# Fitting a helical minibinder to a tetratricopeptide repeat protein

A surface that mixes aromatic rings with charged and polar side chains poses a chemical problem: a binder must cover the greasy parts without leaving the polar groups cut off from both water and partners. Here that surface belongs to a tetratricopeptide repeat protein from Flavobacteriaceae, and a 78-residue minibinder meets it with two helices. Every structure and binding outcome below comes from prediction, and nothing has been measured.

Target sequence: MEPHFDGLEFELSFAYNHLGQYEKAILILKRAIENNPKYFYFYRELGFSYKNLNRIEKAEKTYRKGIKMSNNNFEKSEMAINMAQSYFELRNKEKFDEWAKLTKKYAKKGSRYAQFIDLFEQKWNEK

Starting binder: MSKKDKKKSKKSKKSKKDKKKQKKAIMSLLKAAFKEFKEGEKQVKKSGADDPDKKLIRAMARAEYLNMLDLLKTIVKN

Predicted starting complex, target first:
Amino acid sequence: MEPHFDGLEFELSFAYNHLGQYEKAILILKRAIENNPKYFYFYRELGFSYKNLNRIEKAEKTYRKGIKMSNNNFEKSEMAINMAQSYFELRNKEKFDEWAKLTKKYAKKGSRYAQFIDLFEQKWNEK
Amino acid sequence: MSKKDKKKSKKSKKSKKDKKKQKKAIMSLLKAAFKEFKEGEKQVKKSGADDPDKKLIRAMARAEYLNMLDLLKTIVKN
Repeated sequence: MEPHFDGLEFELSFAYNHLGQYEKAILILKRAIENNPKYFYFYRELGFSYKNLNRIEKAEKTYRKGIKMSNNNFEKSEMAINMAQSYFELRNKEKFDEWAKLTKKYAKKGSRYAQFIDLFEQKWNEK
Repeated sequence: MSKKDKKKSKKSKKSKKDKKKQKKAIMSLLKAAFKEFKEGEKQVKKSGADDPDKKLIRAMARAEYLNMLDLLKTIVKN
């Protein structure tokens, strides 16, 4: 029996994430992934929850899995830039550069996420 | 005007131009984020009231909007 997605689990997890109740979002999303392991949006939201709890290693693992499951370059770039953002905040230049390069690999030149990377790089070079 | 003074004046002028360009880019991305939010709400209005895709469309648009705001917050904060 194939699971039917009706948006409820995503909408609830999004609401919890919006309210800053990240652990509650994680609980829903981990169960949602068990039931629908190929649904990209669950990985995006779970990675966002981990990122906001400063659990960067779990966020990275989650986003790498979401990128692997995605067949859409926009979705891949969206998840990649969240990791670049995280490593920018942690001041880890090596990992930032890695994820920034990955973001630009998936993002079209001149697109929003490419522009965000340019801004991050400009901020890194300011001193 | 010495060579050092010329270089210092040129560097100060470039730095000011770069910061102005950065502020314009930030404002452009903020406007794009708000436009994305409004387009998502417009698409929700086009779908039926009890359409399961309506909930997904709304959640996707809001998640995208909030993601862009979070990125901008990091840029402005640092």

Each variant is built on the baseline, the best design so far, and compared with it. Mutations are always in the binder, and they carry forward only when a variant becomes the new baseline.

## 1. P52K + M68N

Assuming the binder acquires P52K + M68N, the complex is predicted to be far more stable. On binder helix 2, Met68 lies against target Arg112 and Phe116, whereas Asn68 hydrogen-bonds to target Arg112 and Tyr113. Binder Lys52 only grazes target Glu11, and binder Leu56 gains contact with target Phe10. The small amide plausibly suits its polar neighbors better than methionine, though neither mutation is tested alone. This variant becomes the baseline.

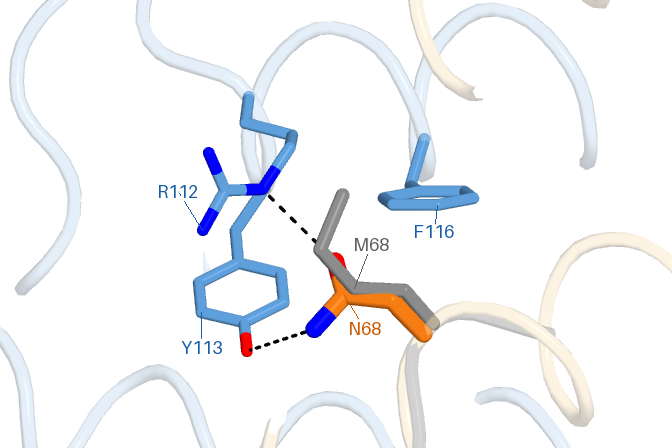
M68N beside target Arg112, Tyr113 and Phe116, with the old side chain gray, the new one orange and target residues blue. Each close-up shows one of several predicted models, with close polar atoms joined by dashes; the text counts only contacts that most of the models share.

## 2. L72M

It seems that L72M, placed in the baseline, is unfavorable to predicted binding. Both side chains rest on target Phe116, and binder Ala33 gains contact with target Arg112, so the contacts do not explain the loss. Flexible methionine may cost more to hold still than leucine.

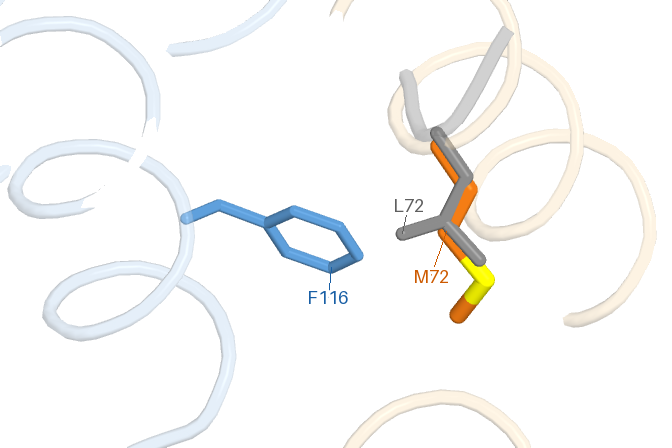
L72M beside target Phe116.

## 3. K55H + R62K + D70E + L71F

Predicted affinity after K55H + R62K + D70E + L71F stands below the baseline's. Binder Glu70 lacks the aspartate's salt bridge to target Lys51 and its side-chain hydrogen bond to Gln85. Binder Phe71 reaches target Asn82 but loses Phe120, while binder positions 55 and 62 keep their contacts. A rigid ring may fit the leucine's pocket poorly, but the cause is not isolated.

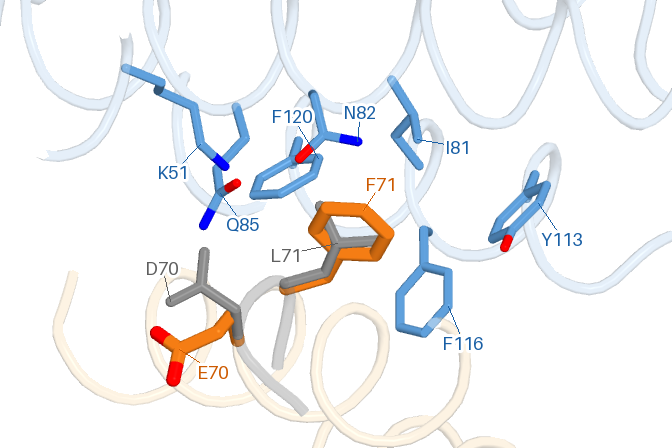
L71F and D70E among target Lys51, Asn82, Gln85 and Phe120.

## 4. A33Y + L66H

With A33Y + L66H, the binder's modelled hold is far looser. On helix 1, binder Tyr33 presses on target Arg112, which alanine only brushes. Binder His66 keeps the leucine's neighbors, target Phe14 and His18. Crowding by tyrosine or burial of the more polar histidine could be responsible; the contacts do not settle it.

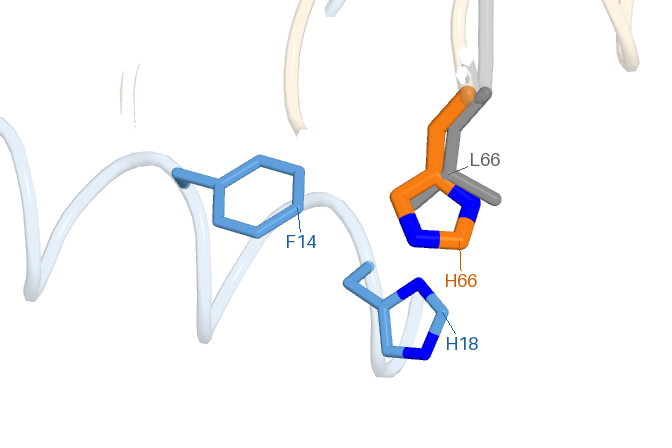
L66H against target Phe14 and His18.

## 5. I26T

If the binder takes on I26T, the complex is expected to be about as stable as before. Either side chain only skims target Leu119, which suggests that this helix 1 position has little hydrophobic contact to lose. The baseline keeps isoleucine.

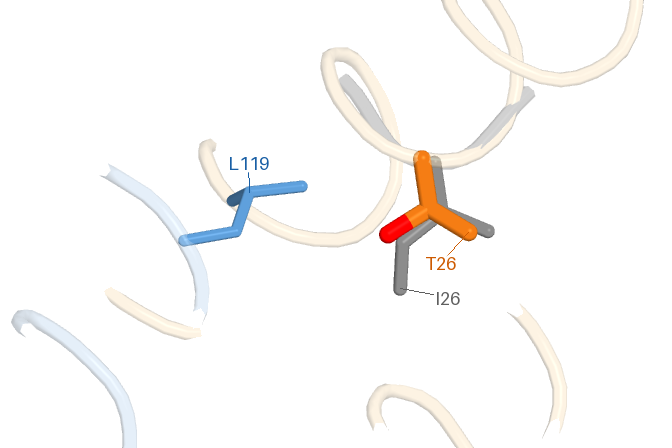
I26T near target Leu119.

## 6. L56I + R62E

L56I + R62E appears inconsequential for predicted binding. Binder Ile56 stays near target Gly7 and Glu11 but gives up Phe5, Phe10 and a backbone hydrogen bond to Glu11. Binder position 62 touches target Phe14 with either charge, so its charge probably matters little.

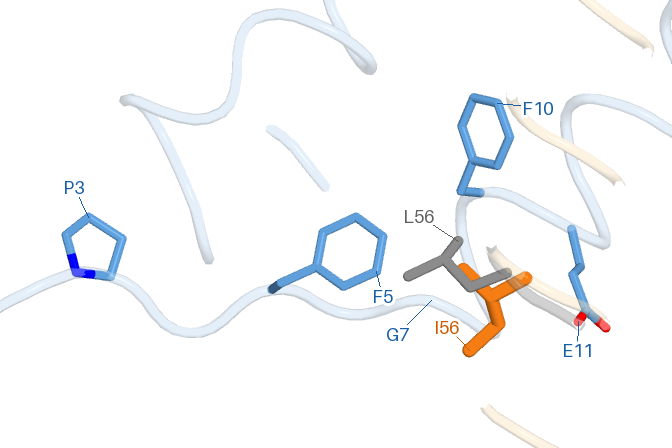
L56I near target Phe5, Gly7, Phe10 and Glu11.

## 7. L29Q + D70A + L71R + V76L

Computed affinity after L29Q + D70A + L71R + V76L falls far below the baseline's. The binder cannot be placed reliably, so only the old contacts offer clues. Binder Leu29 covers target Phe116 and Leu119, and binder Leu71 nestles among target Ile81, Tyr113, Phe116 and Phe120. Putting polar or charged groups there probably disrupts the hydrophobic center of the interface.

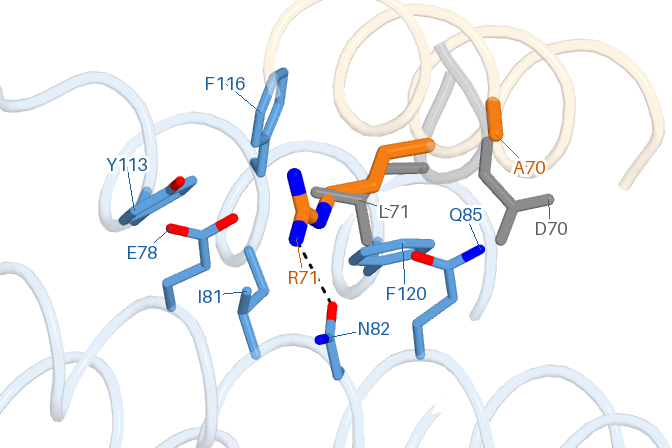
L71R and D70A with target Ile81, Gln85, Tyr113, Phe116 and Phe120.

## 8. M60E

The mutation is M60E, and the predicted hold is tighter. Binder Met60 lies on target Phe10 and Tyr41; glutamate keeps Tyr41 and hydrogen-bonds to Tyr39. New hydrogen bonds also join binder Glu64 to target Tyr41 and, through the backbone, binder Ala63 to target Arg44. These seem to outweigh some lost packing on target Phe10 and Phe14. M60E joins the baseline.

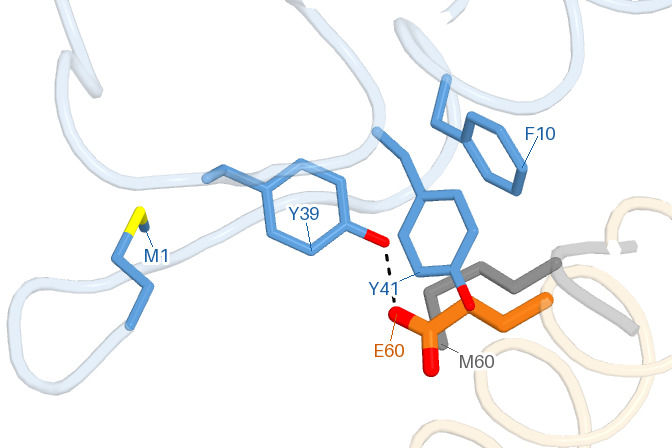
M60E beside target Phe10, Tyr39 and Tyr41.

## 9. K55R

Assuming the binder acquires K55R, the modelled complex is about as stable as before. Lysine hardly reaches target Glu11, whereas arginine lies against it and forms a salt bridge. The cost of taking both charges out of water may cancel the gain.

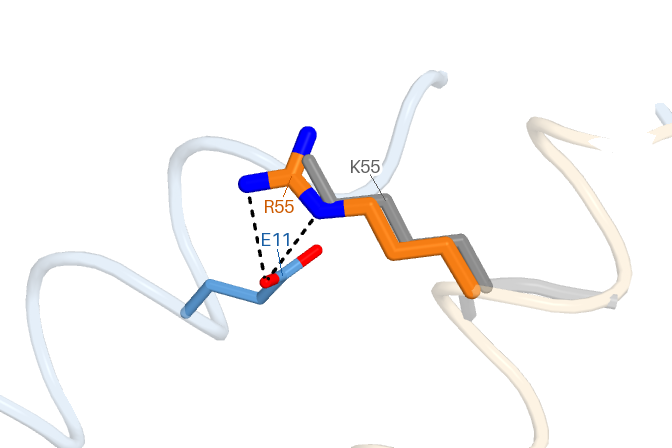
K55R beside target Glu11.

## 10. K55H

It seems that K55H makes no real difference to predicted binding. Histidine turns the lysine's faint contact with target Glu11 into a hydrogen bond, again suggesting that engaging this glutamate is worth little by itself.

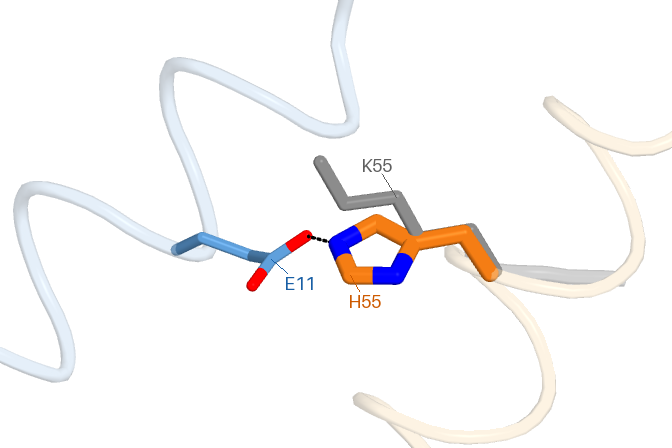
K55H beside target Glu11.

## 11. I75V

Predicted affinity after I75V stands level with the baseline's. The shorter valine loses target Phe116 but keeps Leu119, Phe120 and Lys123, which is apparently enough near the end of binder helix 2.

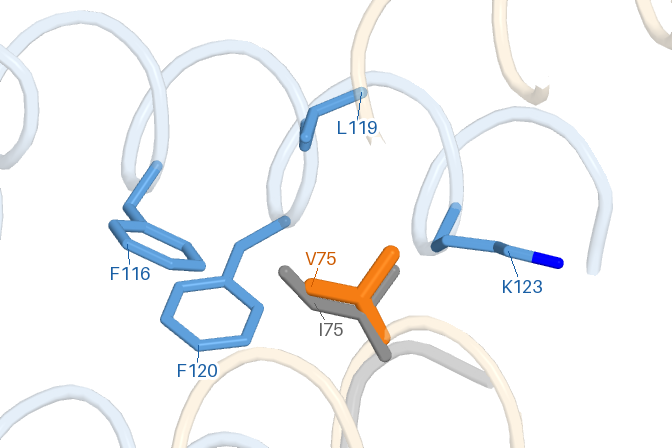
I75V among target Phe116, Leu119, Phe120 and Lys123.

## 12. K55R + N67L

K55R + N67L leaves the computed hold neither tighter nor looser. Binder Asn67 hydrogen-bonds to target Glu78 and Asn82, while leucine simply leans on Glu78. Binder Arg55 again pairs with target Glu11. Since K55R alone is neutral, the asparagine's bonds look replaceable.

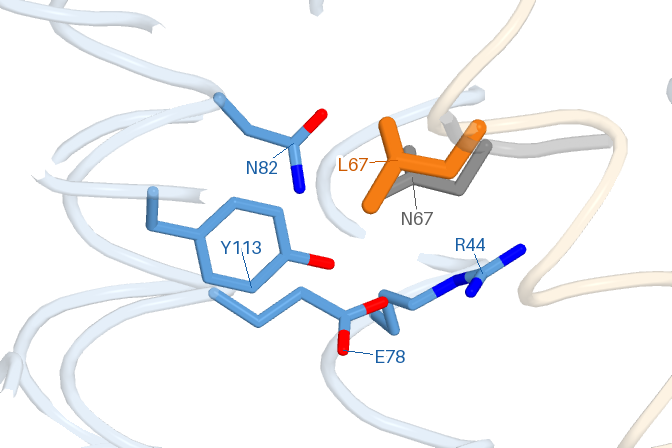
N67L among target Arg44, Glu78, Asn82 and Tyr113.

## 13. R62Y + D70T

Given R62Y + D70T, the complex is expected to remain about as stable. Binder Tyr62 reaches target Phe14, which the arginine no longer touches steadily. Binder Thr70 gives up the salt bridge to target Lys51 and the hydrogen bonds to Gln85. Either gain and loss cancel, or both are small.

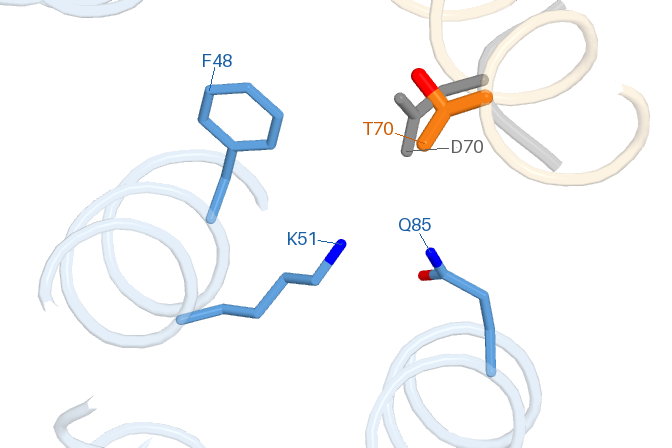
D70T near target Phe48, Lys51 and Gln85.

## 14. L29G + A33I + E60D + E64D

Placed in the baseline, L29G + A33I + E60D + E64D is strongly unfavorable to predicted binding. Binder Gly29 loses the leucine's packing on target Arg112, Gln115, Phe116 and Leu119, which binder Ile33 only partly replaces. Binder Asp60 trades target Tyr39 for bonds to Tyr41 and Arg44. Binder Asp64 loses target Tyr41, Arg44 and Phe74 yet stays near the like charge of Glu78. Binder positions 29 and 64 are plausible causes, though neither is isolated.

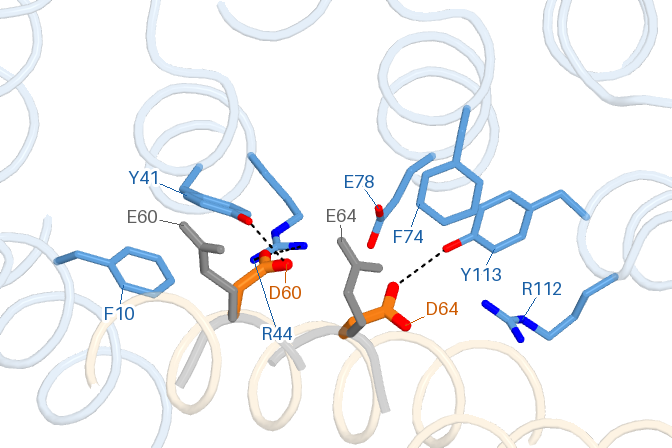
E64D and E60D among target Tyr41, Arg44, Phe74 and Glu78.

## 15. Q22E + A63Y

Modelled affinity after Q22E + A63Y stands below the baseline's. Binder Glu22 swaps the glutamine's hydrogen bonds for a salt bridge to target Lys123, but sits near the negative Glu126. Binder Tyr63 leaves target Phe10 and extends to Glu45, Glu78 and Asn82, while binder Glu60 and Glu64 lose their hydrogen bonds to target Tyr39 and Tyr41. Repulsion and added bulk may both contribute.

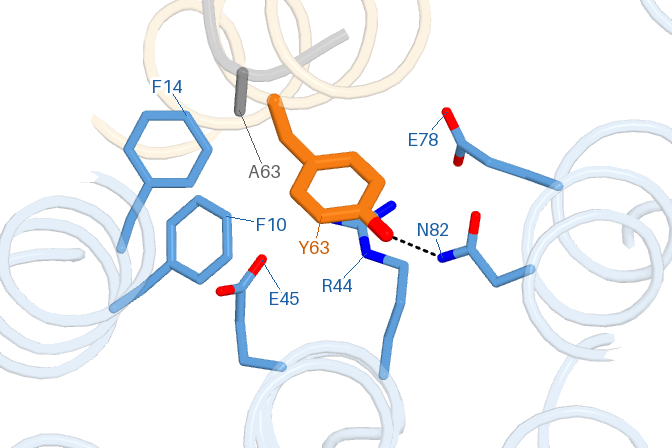
A63Y among target Phe10, Phe14, Arg44, Glu45, Glu78 and Asn82.

## 16. Q22M + D70N

With Q22M + D70N, the predicted hold is essentially unchanged. Binder Met22 replaces hydrogen bonds with packing against target Leu119, Gln122 and Lys123. Binder Asn70 retains only the backbone hydrogen bond to target Gln85, a further sign that the salt bridge to target Lys51 is dispensable.

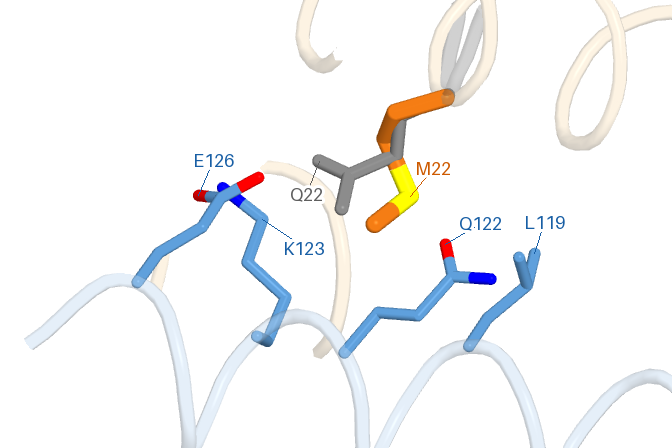
Q22M near target Leu119, Gln122, Lys123 and Glu126.

## 17. L29W

Should the binder acquire L29W, the complex is predicted to be far less stable. Tryptophan still touches target Arg112 and Phe116, adding a hydrogen bond to the Arg112 backbone, but loses Gln115 and Leu119. Binder Gln22 also loses its bond to target Glu126. The large ring probably keeps helix 1 from seating as it does with leucine.

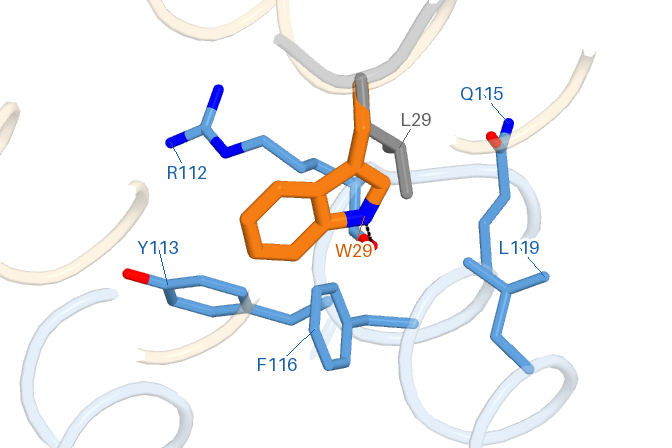
L29W among target Arg112, Gln115, Phe116 and Leu119.

## 18. Q22N + A63E + E64D + L71E

Q22N + A63E + E64D + L71E appears highly unfavorable to computed binding. No trustworthy arrangement of the complex emerges. In the baseline, binder Ala63 faces target Phe10 and Phe14, and binder Leu71 fills a largely aromatic pocket, so burying carboxylates at these sites is likely to be costly.

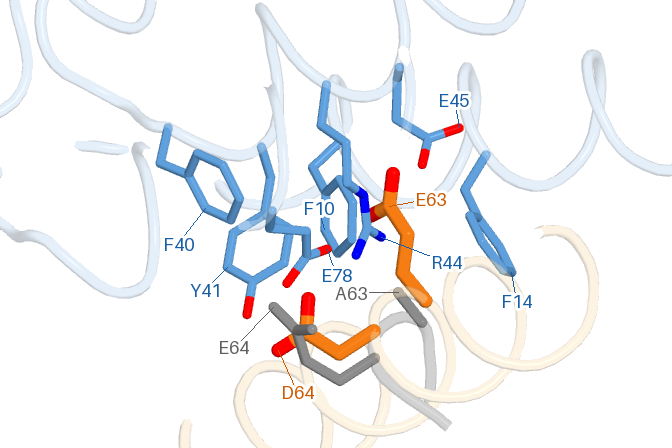
E64D and A63E, laid onto the earlier design's pose, near target Phe10, Phe14, Tyr41, Arg44 and Glu78.

## 19. K8R + A32S + K55R + R62L

Predicted affinity after K8R + A32S + K55R + R62L stands above the baseline's. Binder Ser32 hydrogen-bonds to target Arg112, which alanine scarcely reaches, and binder Leu62 adds packing on target Phe14. Binder Arg55 pairs with target Glu11, while binder position 8 makes no lasting contact. Binder Glu64 loses its salt bridge to target Arg44, and binder Asn67 its bond to target Glu78. As K55R alone is neutral, the serine and leucine are plausible contributors, but credit belongs to the set. All four mutations are kept.

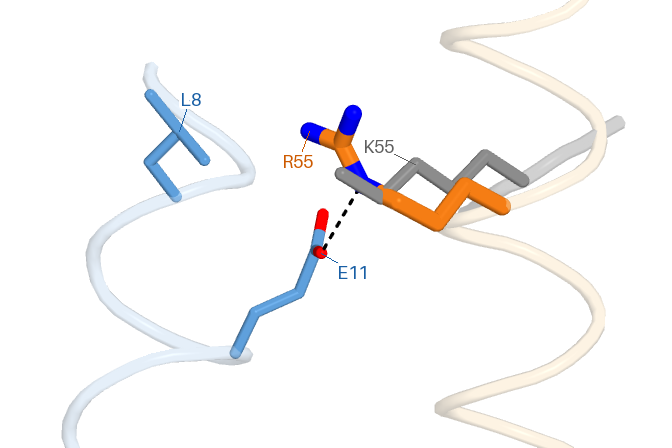
K55R near target Leu8 and Glu11.

## What the target wants

Variant 19 is the best design overall. It carries K8R + A32S + P52K + K55R + M60E + R62L + M68N and is predicted to bind far better than the starting binder.

Final binder: MSKKDKKRSKKSKKSKKDKKKQKKAIMSLLKSAFKEFKEGEKQVKKSGADDKDKRLIRAEALAEYLNNLDLLKTIVKN

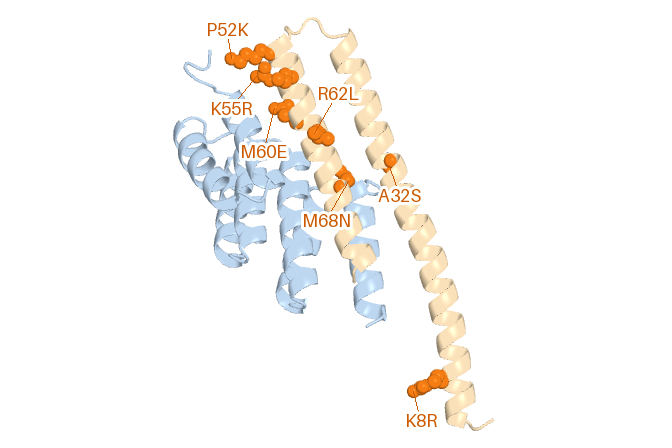
The final complex, with the target pale blue, the binder pale orange and side chains that differ from the start as orange spheres.

The predictions favor medium-sized aliphatic side chains on the patch around target Phe116, Leu119 and Phe120: leucine at binder positions 29, 71 and 72, and isoleucine or valine at 75. Over target Phe14, the favored binder has a small Ala63 flanked by Leu62 and Leu66.

Polar partners complete the interface. Binder Ser32, Glu36 and Asn68 engage target Arg112, while binder Glu60 and Glu64 reach target Tyr39 and Tyr41. Binder Thr74 bonds to target Gln85 and Glu89, though it is never varied. Binder positions 26, 55, 67 and 70 tolerate some substitution.

The predictions disfavor tryptophan at binder position 29 and methionine at 72. Combined mutations also argue, less directly, against glycine or glutamine at 29, charge at 71, bulk or charge at 63, and a shorter acid at 64. An added hydrogen bond or salt bridge does not by itself ensure better predicted binding, especially when it comes at the expense of packing.